Side-chain replacements in an antibody Fv against acyl carrier protein

The target was acyl carrier protein from Pseudomonadota: MSAPLGAQEERAWLDAPGVRGMMSRLLVENFDVEPHSLYSQARLDEDLCLDSLELVDFGMMLESQSGIELDVRVLNLAITLGDLADLVEAAQEMHKGGR

The starting Fv, with VH and VL each numbered sequentially, was: VH: EVQLVQSGGDLVQPGGSLRLSCAVSGFTISSYSMTWVRQAPGRGLEWVSLIYRVGRTKYADSVKGRFTISRDNSKNTLYLQMNSLRVEDTAVYYCARAGGSLYSRVPFQYWGQGTLVTVSS VL: DIQMTQSPSALSASVGDRVTITCQASQDIYSILNWYQQKPGKAPKLLIYDASTLHTGVPSRFSGGGSGTDFTFTISSLQPEDIATYYCHQLYRTPFTFGQGTKVELK

The predicted pose of the binder on its target:
């Protein structure tokens, strides 16, 4: 059996600039996520074990740290960590564009 | 079948202590955020406390420092330790599952039947 | 803290009437709002979550709408079994505050 998928990506996520690094550190520090579970295809439910209230709490913490206004309806579309990062980055672009 | 079975309600004097229990079957409490909500007689609902799945806790200002939410995962049971009780803590106390799975995404789907706490001289 | 102002506090309506209850948040809560029905001596029952999503098994005469700060709850055709108190509840920030409730009675 090959090594866990997340083992090769975790450093890339934890050291990433911008929202991806911020998300990674929040997940490890506040949501009991194991660092080796940090990879693009990690599922929010099965691999990160978040519940629905924790996804809202995560969004609120990220909003506080980043200043980006995050719409819960958008976050609910995410299935994987990569999806979540893409959605937050899209929200960040809209925030900058709407200034 | 999901059931939240509450116990521990009683009549106590001001300054007293009481521990409420919420025994859960049909899901594992360590996998979900759990909460307490209360309702004074003839009044509306008031959120009291929350424990996130990860164990981080939150409290209403009216109960901070006096109430402690906790769980015993081996007994699949949620608790509310209430110390320094006041007359205004008199209420029916409900436990509920605050979080849903990300698959279902239904917060506050399951509630206990409530237990009465009366604080009176 | 986010205040939830619910209107009206009470109403009387006839079977078949359209009933509308409003709920206003003191700050933006997006769509993170539930509606509950509560009958005397019973725990609240979830009807609607995420402002507009009908919980499984809830009759289609119940609906919810709105986002941001202004929310509505509607019973399209009141039935005798709908006599209860209804609450809105924001889940965006702790403390997760409720509206004060709306008691719905038969005329």
């Amino acid at each position: 059996m090959s090594a866990p998928l997340g083992a090769q990506e975790e450093r890339a996520w934890l050291d990433a600039p911008g929202v991806r690094g911020m998300m990674s550190r929040l997940l490890v520090e506040n949501f009991d996520v194991e660092p080796h579970s940090l990879y693009s295809q990690a599922r929010l439910d099965e691999d990160l074990c978040l519940d629905s209230l924790e996804l809202v709490d995560f969004g609120m913490m990220l909003e506080s740290q980043s200043g980006i206004e995050l719409d819960v309806r958008v976050l609910n579309l995410a299935i994987t960590l990569g999806d979540l990062a893409d959605l937050v980055e899209a929200a960040q672009e809209m925030h900058k564009g709407g200034r | 079948e999901v059931q939240l079975v509450q116990s521990g309600g009683d009549l106590v004097q001001p300054g007293g202590s009481l521990r409420l229990s919420c025994a859960v079957s049909g899901f594992t409490i360590s996998s979900y955020s759990m909460t307490w909500v209360r309702q004074a007689p003839g009044r509306g609902l008031e959120w009291v406390s929350l424990i996130y799945r990860v164990g981080r806790t939150k409290y209403a200002d009216s109960v901070k420092g006096r109430f402690t939410i906790s769980r015993d995962n081996s007994k699949n049971t949620l608790y509310l330790q209430m110390n320094s009780l006041r007359v205004e803590d008199t209420a029916v106390y409900y436990c509920a599952r605050a979080g849903g799975s990300l698959y279902s995404r239904v917060p506050f789907q399951y509630w206990g039947q409530g237990t009465l706490v009366t604080v009176s001289s | 803290d986010i205040q939830m102002t619910q209107s009206p506090s009470a109403l009387s309506a006839s079977v078949g009437d359209r009933v509308t209850i409003t709920c206003q948040a003191s700050q933006d809560i997006y769509s993170i709002l539930n509606w509950y029905q509560q009958k005397p001596g019973k725990a609240p029952k979830l009807l609607i979550y995420d402002a507009s999503t009908l919980h499984t098994g809830v009759p289609s005469r119940f609906s919810g709408g709105g986002s941001g700060t202004d929310f509505t709850f509607t019973i399209s055709s009141l039935q005798p079994e709908d006599i209860a108190t209804y609450y809105c509840h924001q889940l965006y920030r702790t403390p997760f505050t409720f509206g004060q409730g709306t008691k719905v009675e038969l005329k």

All structures and binding effects were computed rather than measured, and may be mistaken.

As far as binding the target went, VH G100Y was predicted to be severely detrimental. In the starting design, this CDR-H3 glycine had hydrogen-bonded through its backbone to target S52. The tyrosine mutant could not be placed reliably on the target, suggesting that so close an approach left little room for a ring.

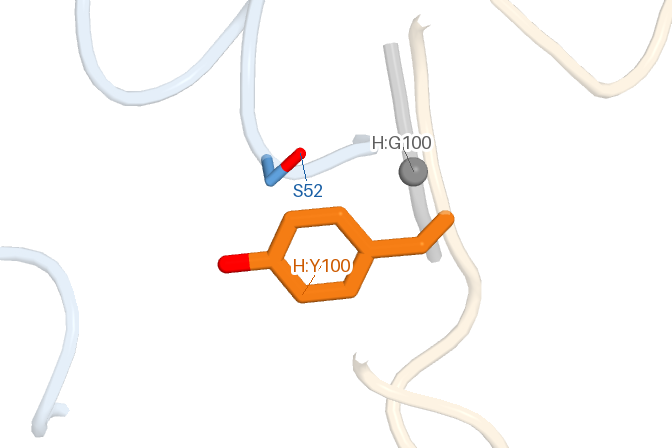
VH G100Y beside target S52, with the old side chain gray, the new one orange and target residues blue. The close-ups each come from a single predicted structure, whose polar contacts are dashed; the text counts only contacts that most of the models share.

The mutant combining VH R56W, VH R105K and VL Y30W was predicted to engage the target less strongly than the running best, still the starting design. In CDR-H2, VH R56 had formed a salt bridge with target D57 and a hydrogen bond to the backbone of target N30; tryptophan merely lay against target N30 and M61. Lysine at VH 105 lost the arginine's hydrogen bonds to target N76. VL W30 extended its packing from target D71 across L70 to R73, but that apparently did not repay the lost polar bonds.

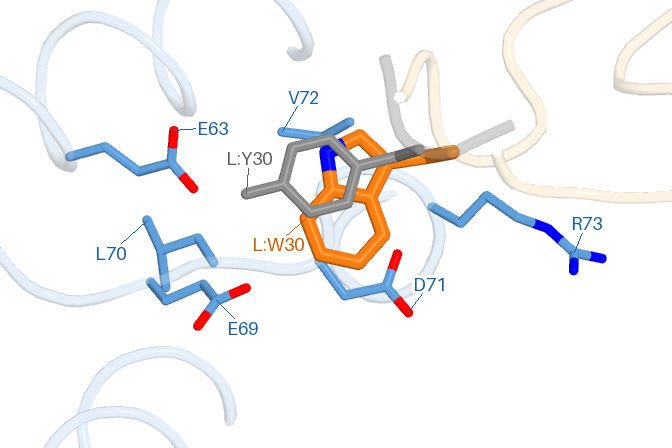
VL Y30W with target E63 and E69 to R73.

Under VH Y52R, interaction with the target was expected to be strongly disfavoured. The CDR-H2 tyrosine had rested on target L53 and D57, and no dependable binding geometry emerged without it. Although arginine could in principle pair with the aspartate, the flat aromatic face probably mattered more.

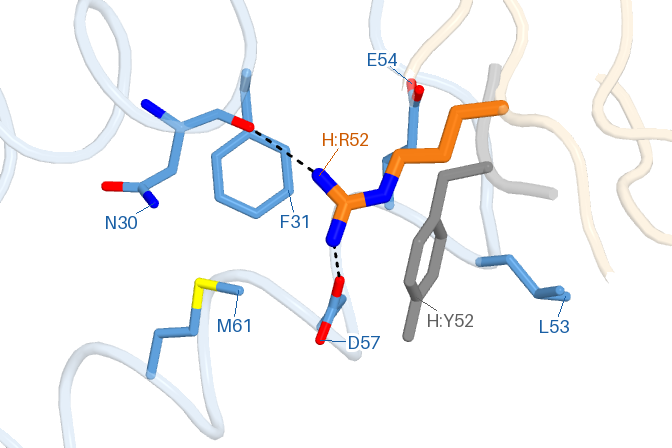
VH Y52R with target N30, F31, L53, E54, D57 and M61.

With VH L50D, A98E and G99P introduced, predicted affinity fell sharply. VH L50 had packed against target L53, while VH A98 and G99 in CDR-H3 had grazed the target's D51 to L53 stretch. The mutant's position on the target was uncertain. Carboxylates beside a leucine and an aspartate, or a proline constraining the loop, could each have been responsible.

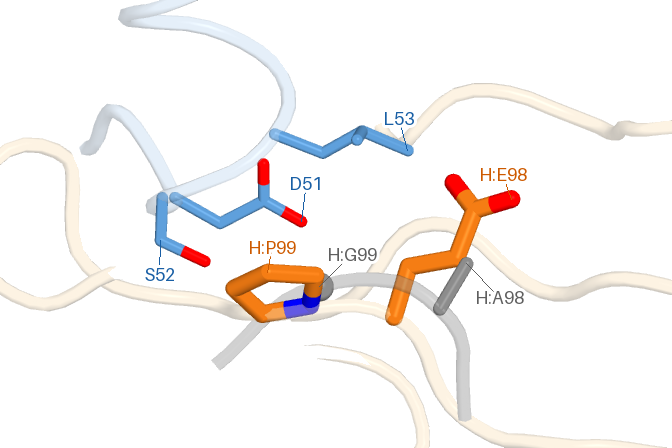
VH G99P and A98E, overlaid on the earlier design's pose, with target D51, S52 and L53.

For binding the target, VH Y103R with VL S31N was predicted to be beneficial. The CDR-H3 tyrosine had made no persistent contact, whereas arginine formed salt bridges with target D45 and E46, despite the like charge of target R43 nearby. In CDR-L1, asparagine packed against target R73, which serine had only brushed. Either could have supplied the gain, and both were carried forward in the new running best.

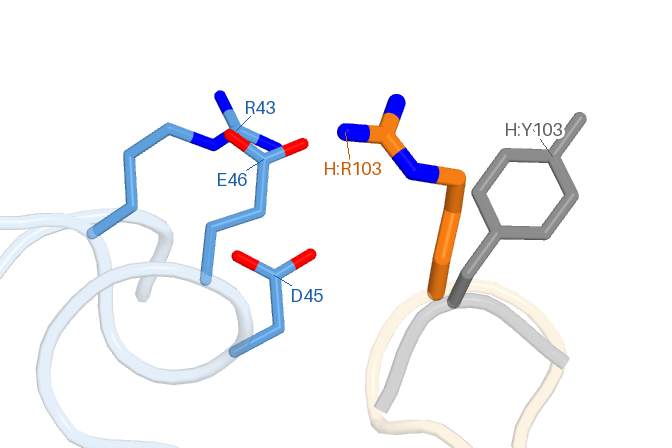
VH Y103R with target R43, D45 and E46.

The VH S30R and G100Y mutant was modelled as engaging the target far less strongly than the running best. Neither serine nor arginine at VH 30, in CDR-H1, held a contact here. VH Y100 kept the backbone bonds to target S52 and packed against it, but VH L102 lost target L50 and D51, and VH R105 lost a hydrogen bond to target N76. The ring seemed to fit at its neighbours' expense.

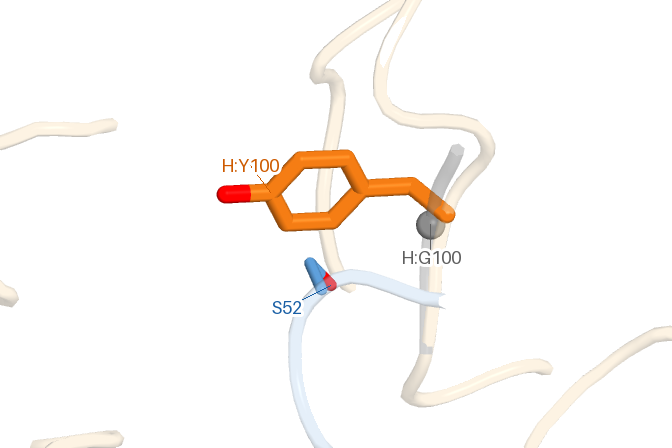
VH G100Y and target S52.

Under VH G100Y alone, now applied to the updated running best, interaction was expected to be heavily disfavoured. The bonds to target S52 again survived, and VL R93 gained a salt bridge with target E63. However, VH R53, R103 and R105 lost polar bonds to target E54, D45 and N76, respectively. This replacement was thus enough to disturb the wider interface.

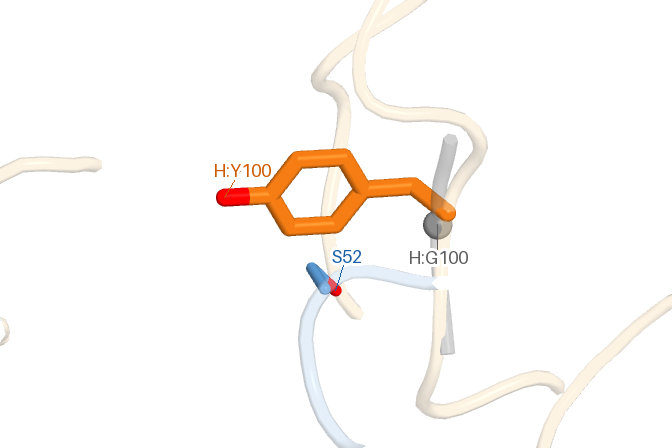
VH G100Y next to target S52.

With VH T28E, S30R and G100Y introduced together, computed affinity dropped steeply. VH positions 28 and 30 had no lasting hold on the target before or after. VH Y100 again lay against target S52, while VH L102 lost target L50 and VH R103 lost its salt bridge to target D45. The tyrosine remained the likeliest cause.

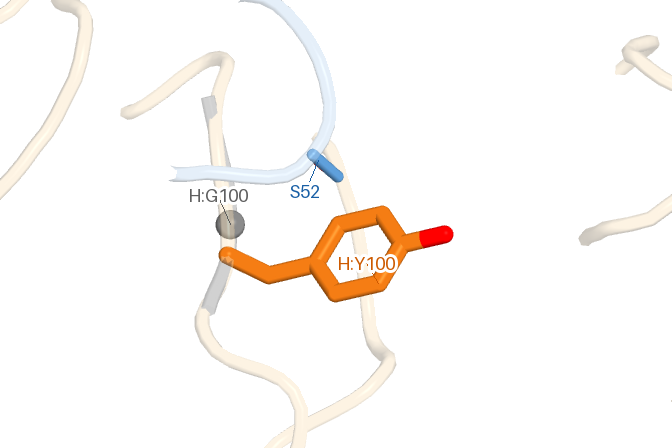
VH G100Y shown with target S52.

As far as binding went, VH Y32R with A98F was predicted to be detrimental. The CDR-H1 tyrosine had just reached target D51, and arginine made no stable contact. Phenylalanine packed on target D51 and L53, where alanine had only skimmed the leucine. Meanwhile VH S33 lost its backbone bond to target D51 and its packing on L53, and VH R53 lost its bond to the backbone of target F31.

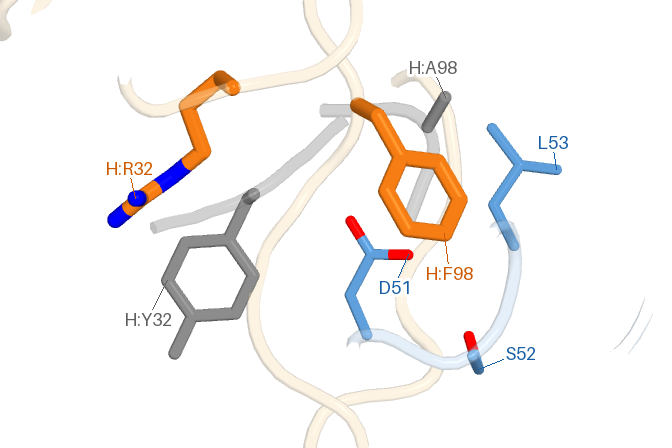
VH A98F and Y32R with target D51, S52 and L53.

The mutant carrying only VH A98F was predicted to engage the target much less strongly than the running best. The ring again met target D51 and L53, with the same losses at VH S33 and R53, so it probably crowded out established interactions. The milder decline in the preceding mutant suggested some compensation by VH Y32R, though the contacts did not show how.

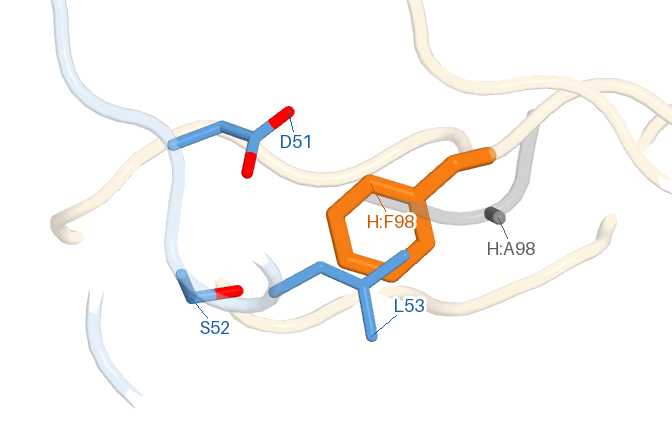
VH A98F with target D51, S52 and L53.

Under VH R103Y and VL F96Y, interaction was expected to be disfavoured. Restoring tyrosine at VH 103 exchanged the salt bridges with target D45 and E46 for glancing contact with target R43 and D45. In CDR-L3, VL Y96 packed on target L53 as phenylalanine had. The lost charge pairing was the more evident explanation, although a cost from the added hydroxyl could not be excluded.

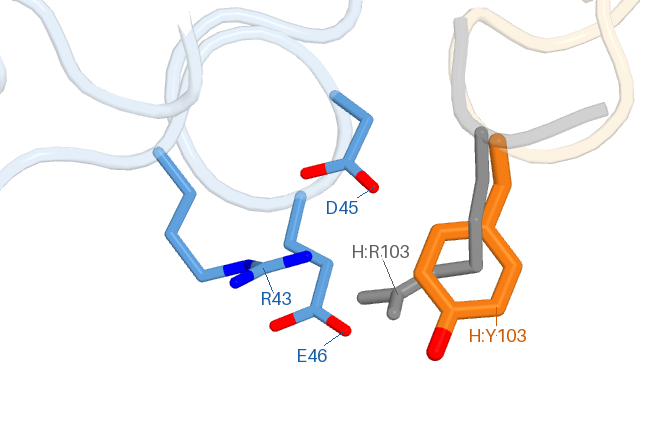
VH R103Y with target R43, D45 and E46.

With VH V54N and R105L introduced, modelled affinity fell markedly. The CDR-H2 valine had packed on target F31 and D32, with its backbone bonded to target E54. Asparagine gave up the packing and hydrogen-bonded to target E54 and the F31 backbone. Leucine at VH 105 lost the hold on target N76 altogether. VH R53 shifted its contacts and VH S33 lost its backbone bond to target D51, so the asparagine's bonds came within an apparently poorer arrangement.

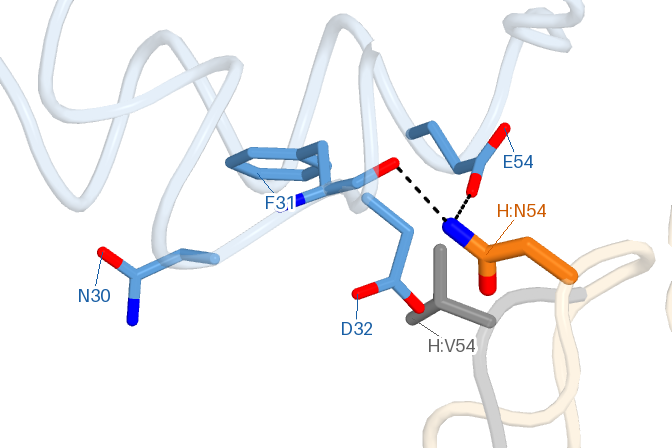
VH V54N with target N30, F31, D32 and E54.

For binding the target, VL I32L was predicted to be beneficial. Isoleucine in CDR-L1 had packed against target V72; leucine kept that contact and also reached target V56. Moving the branch one carbon outward probably let a side chain of equal size fit the nonpolar surface between these helical valines. The replacement joined the running best.

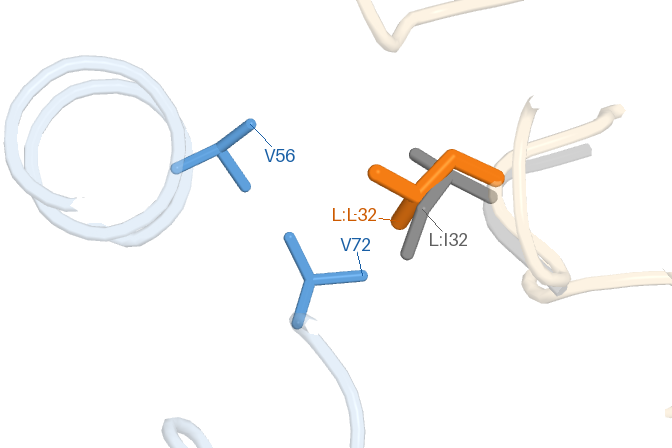
VL I32L with target V56 and V72.

The VH L102I and R103N mutant was computed to engage the target less strongly than the running best. The CDR-H3 leucine had nestled among target L44, D45, L50, D51, S52 and L55, and isoleucine no longer reached the last two. Asparagine offered a hydrogen bond to target D45 in place of the salt bridges to D45 and E46. VL Y92 also lost its bond to target E63. Poorer fit and lost charge may both have contributed.

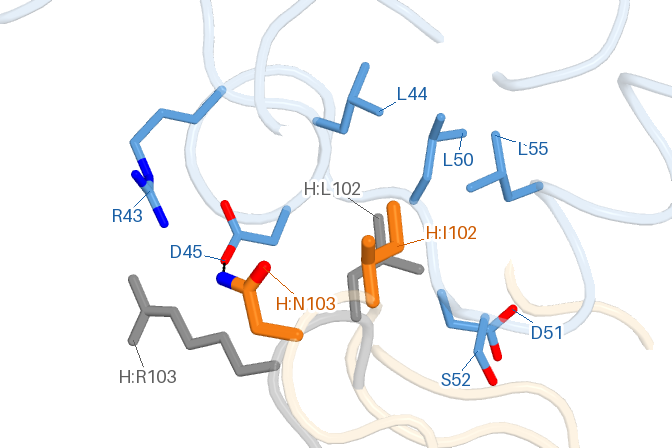
VH L102I and R103N with target R43 to D45, L50 to S52, and L55.

Under VH R56D, VH G99Q and VL F96L, interaction was expected to be strongly disfavoured. No trustworthy complex was obtained, so the causes could only be inferred. Aspartate put a negative charge where arginine had paired with target D57, glutamine added bulk beside target D51 to L53, and leucine removed a ring that had rested on target L53.

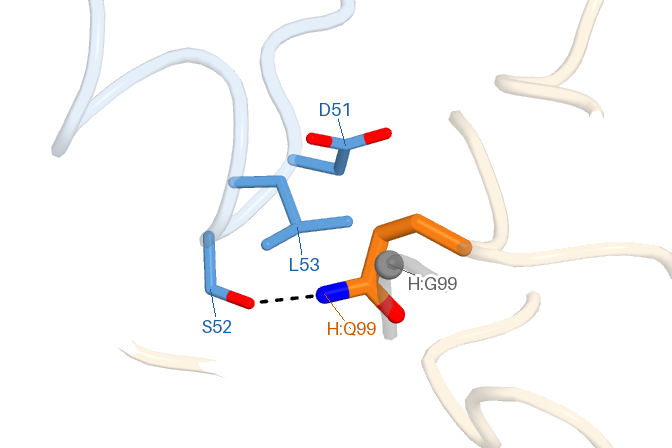
VH G99Q with target D51, S52 and L53.

With VH S33Y, Y52S and G100E introduced, predicted affinity fell greatly. The original residues had hydrogen-bonded to target D51, covered target L53, E54 and D57, and bonded to target S52, respectively. The mutant found no well-defined placement. It enlarged two small residues at close contacts, removed an aromatic face and brought negative charge toward an acidic surface, any of which might have sufficed.

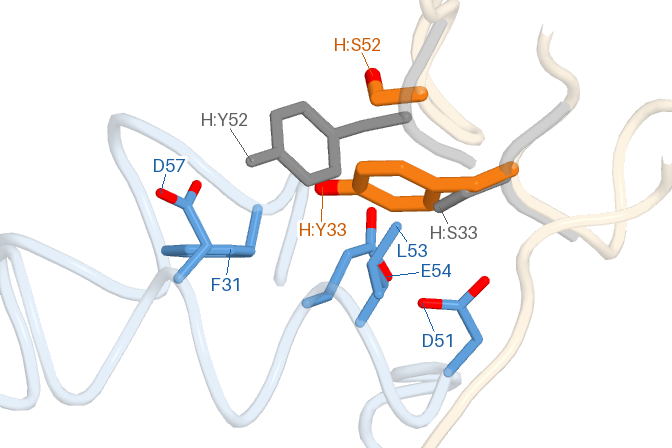
VH S33Y and Y52S, overlaid on the earlier design's pose, with target F31, D51, L53, E54 and D57.

As far as binding went, the combination of VH S30R, Y32R and V54A was predicted to be beneficial. VH R30 formed a salt bridge with target D32, which serine had not contacted, while VH R32 grazed target D51 as tyrosine had. VH A54 kept the packing on target F31 and the backbone bond to target E54 but released target D32. The smaller residue may have opened that aspartate to VH R30, which had found no partner in the mutants bearing VH V54 and Y100. Some contacts were lost, including VH S33 against target L53, and no replacement could be credited alone. All three were retained.

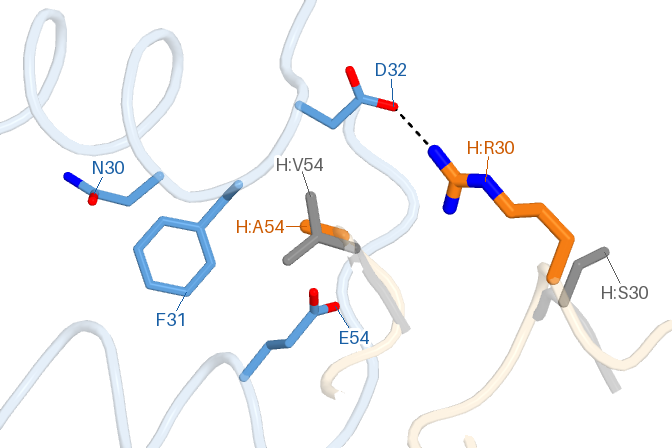
VH V54A and S30R with target N30, F31, D32 and E54.

This mutant was the best overall. It carried VH S30R, Y32R, V54A and Y103R with VL S31N and I32L, had a confidently modelled interface, and was predicted to bind far better than the starting design.

Its sequence was: VH: EVQLVQSGGDLVQPGGSLRLSCAVSGFTIRSRSMTWVRQAPGRGLEWVSLIYRAGRTKYADSVKGRFTISRDNSKNTLYLQMNSLRVEDTAVYYCARAGGSLRSRVPFQYWGQGTLVTVSS VL: DIQMTQSPSALSASVGDRVTITCQASQDIYNLLNWYQQKPGKAPKLLIYDASTLHTGVPSRFSGGGSGTDFTFTISSLQPEDIATYYCHQLYRTPFTFGQGTKVELK

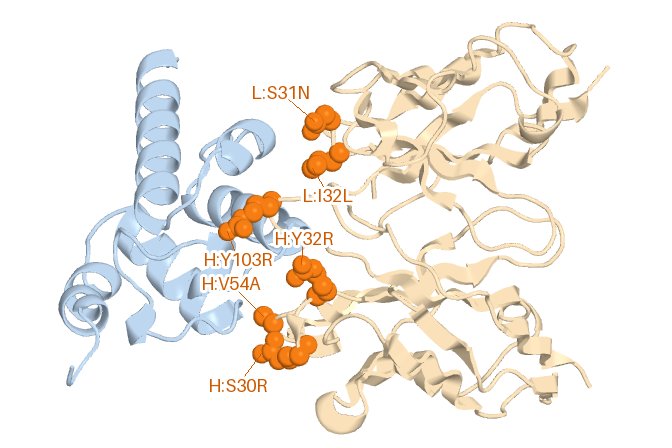
The final complex, with the target pale blue, the binder pale orange and side chains that differ from the start as orange spheres.

The predictions favoured a binder that met target D51, S52 and L53 closely, with small residues at VH S33, A98, G99 and G100, and surrounded target L53 with the nonpolar surfaces of VH L50, VH Y52 and VL F96. Leucine suited both VH 102, against target L44, L50 and L55, and VL 32, against target V56 and V72. VL Y30 and N31 covered target D71 to R73, while VL Y92 and R93 lay on target M60.

Around this centre, the favoured designs placed arginines at VH 30, 53 and 56 opposite target D32, E54 and D57, and at VH 105 beside target N76. Arginine was also preferred at VH 103, although its bridges to target D45 and E46 were not among the firm contacts of the final model. The predictions argued most clearly against rings at VH 98 or 100 and against arginine in place of VH Y52. On the weaker evidence of combined replacements, they also discouraged removing the interface arginines or adding carboxylates near the target's acidic residues.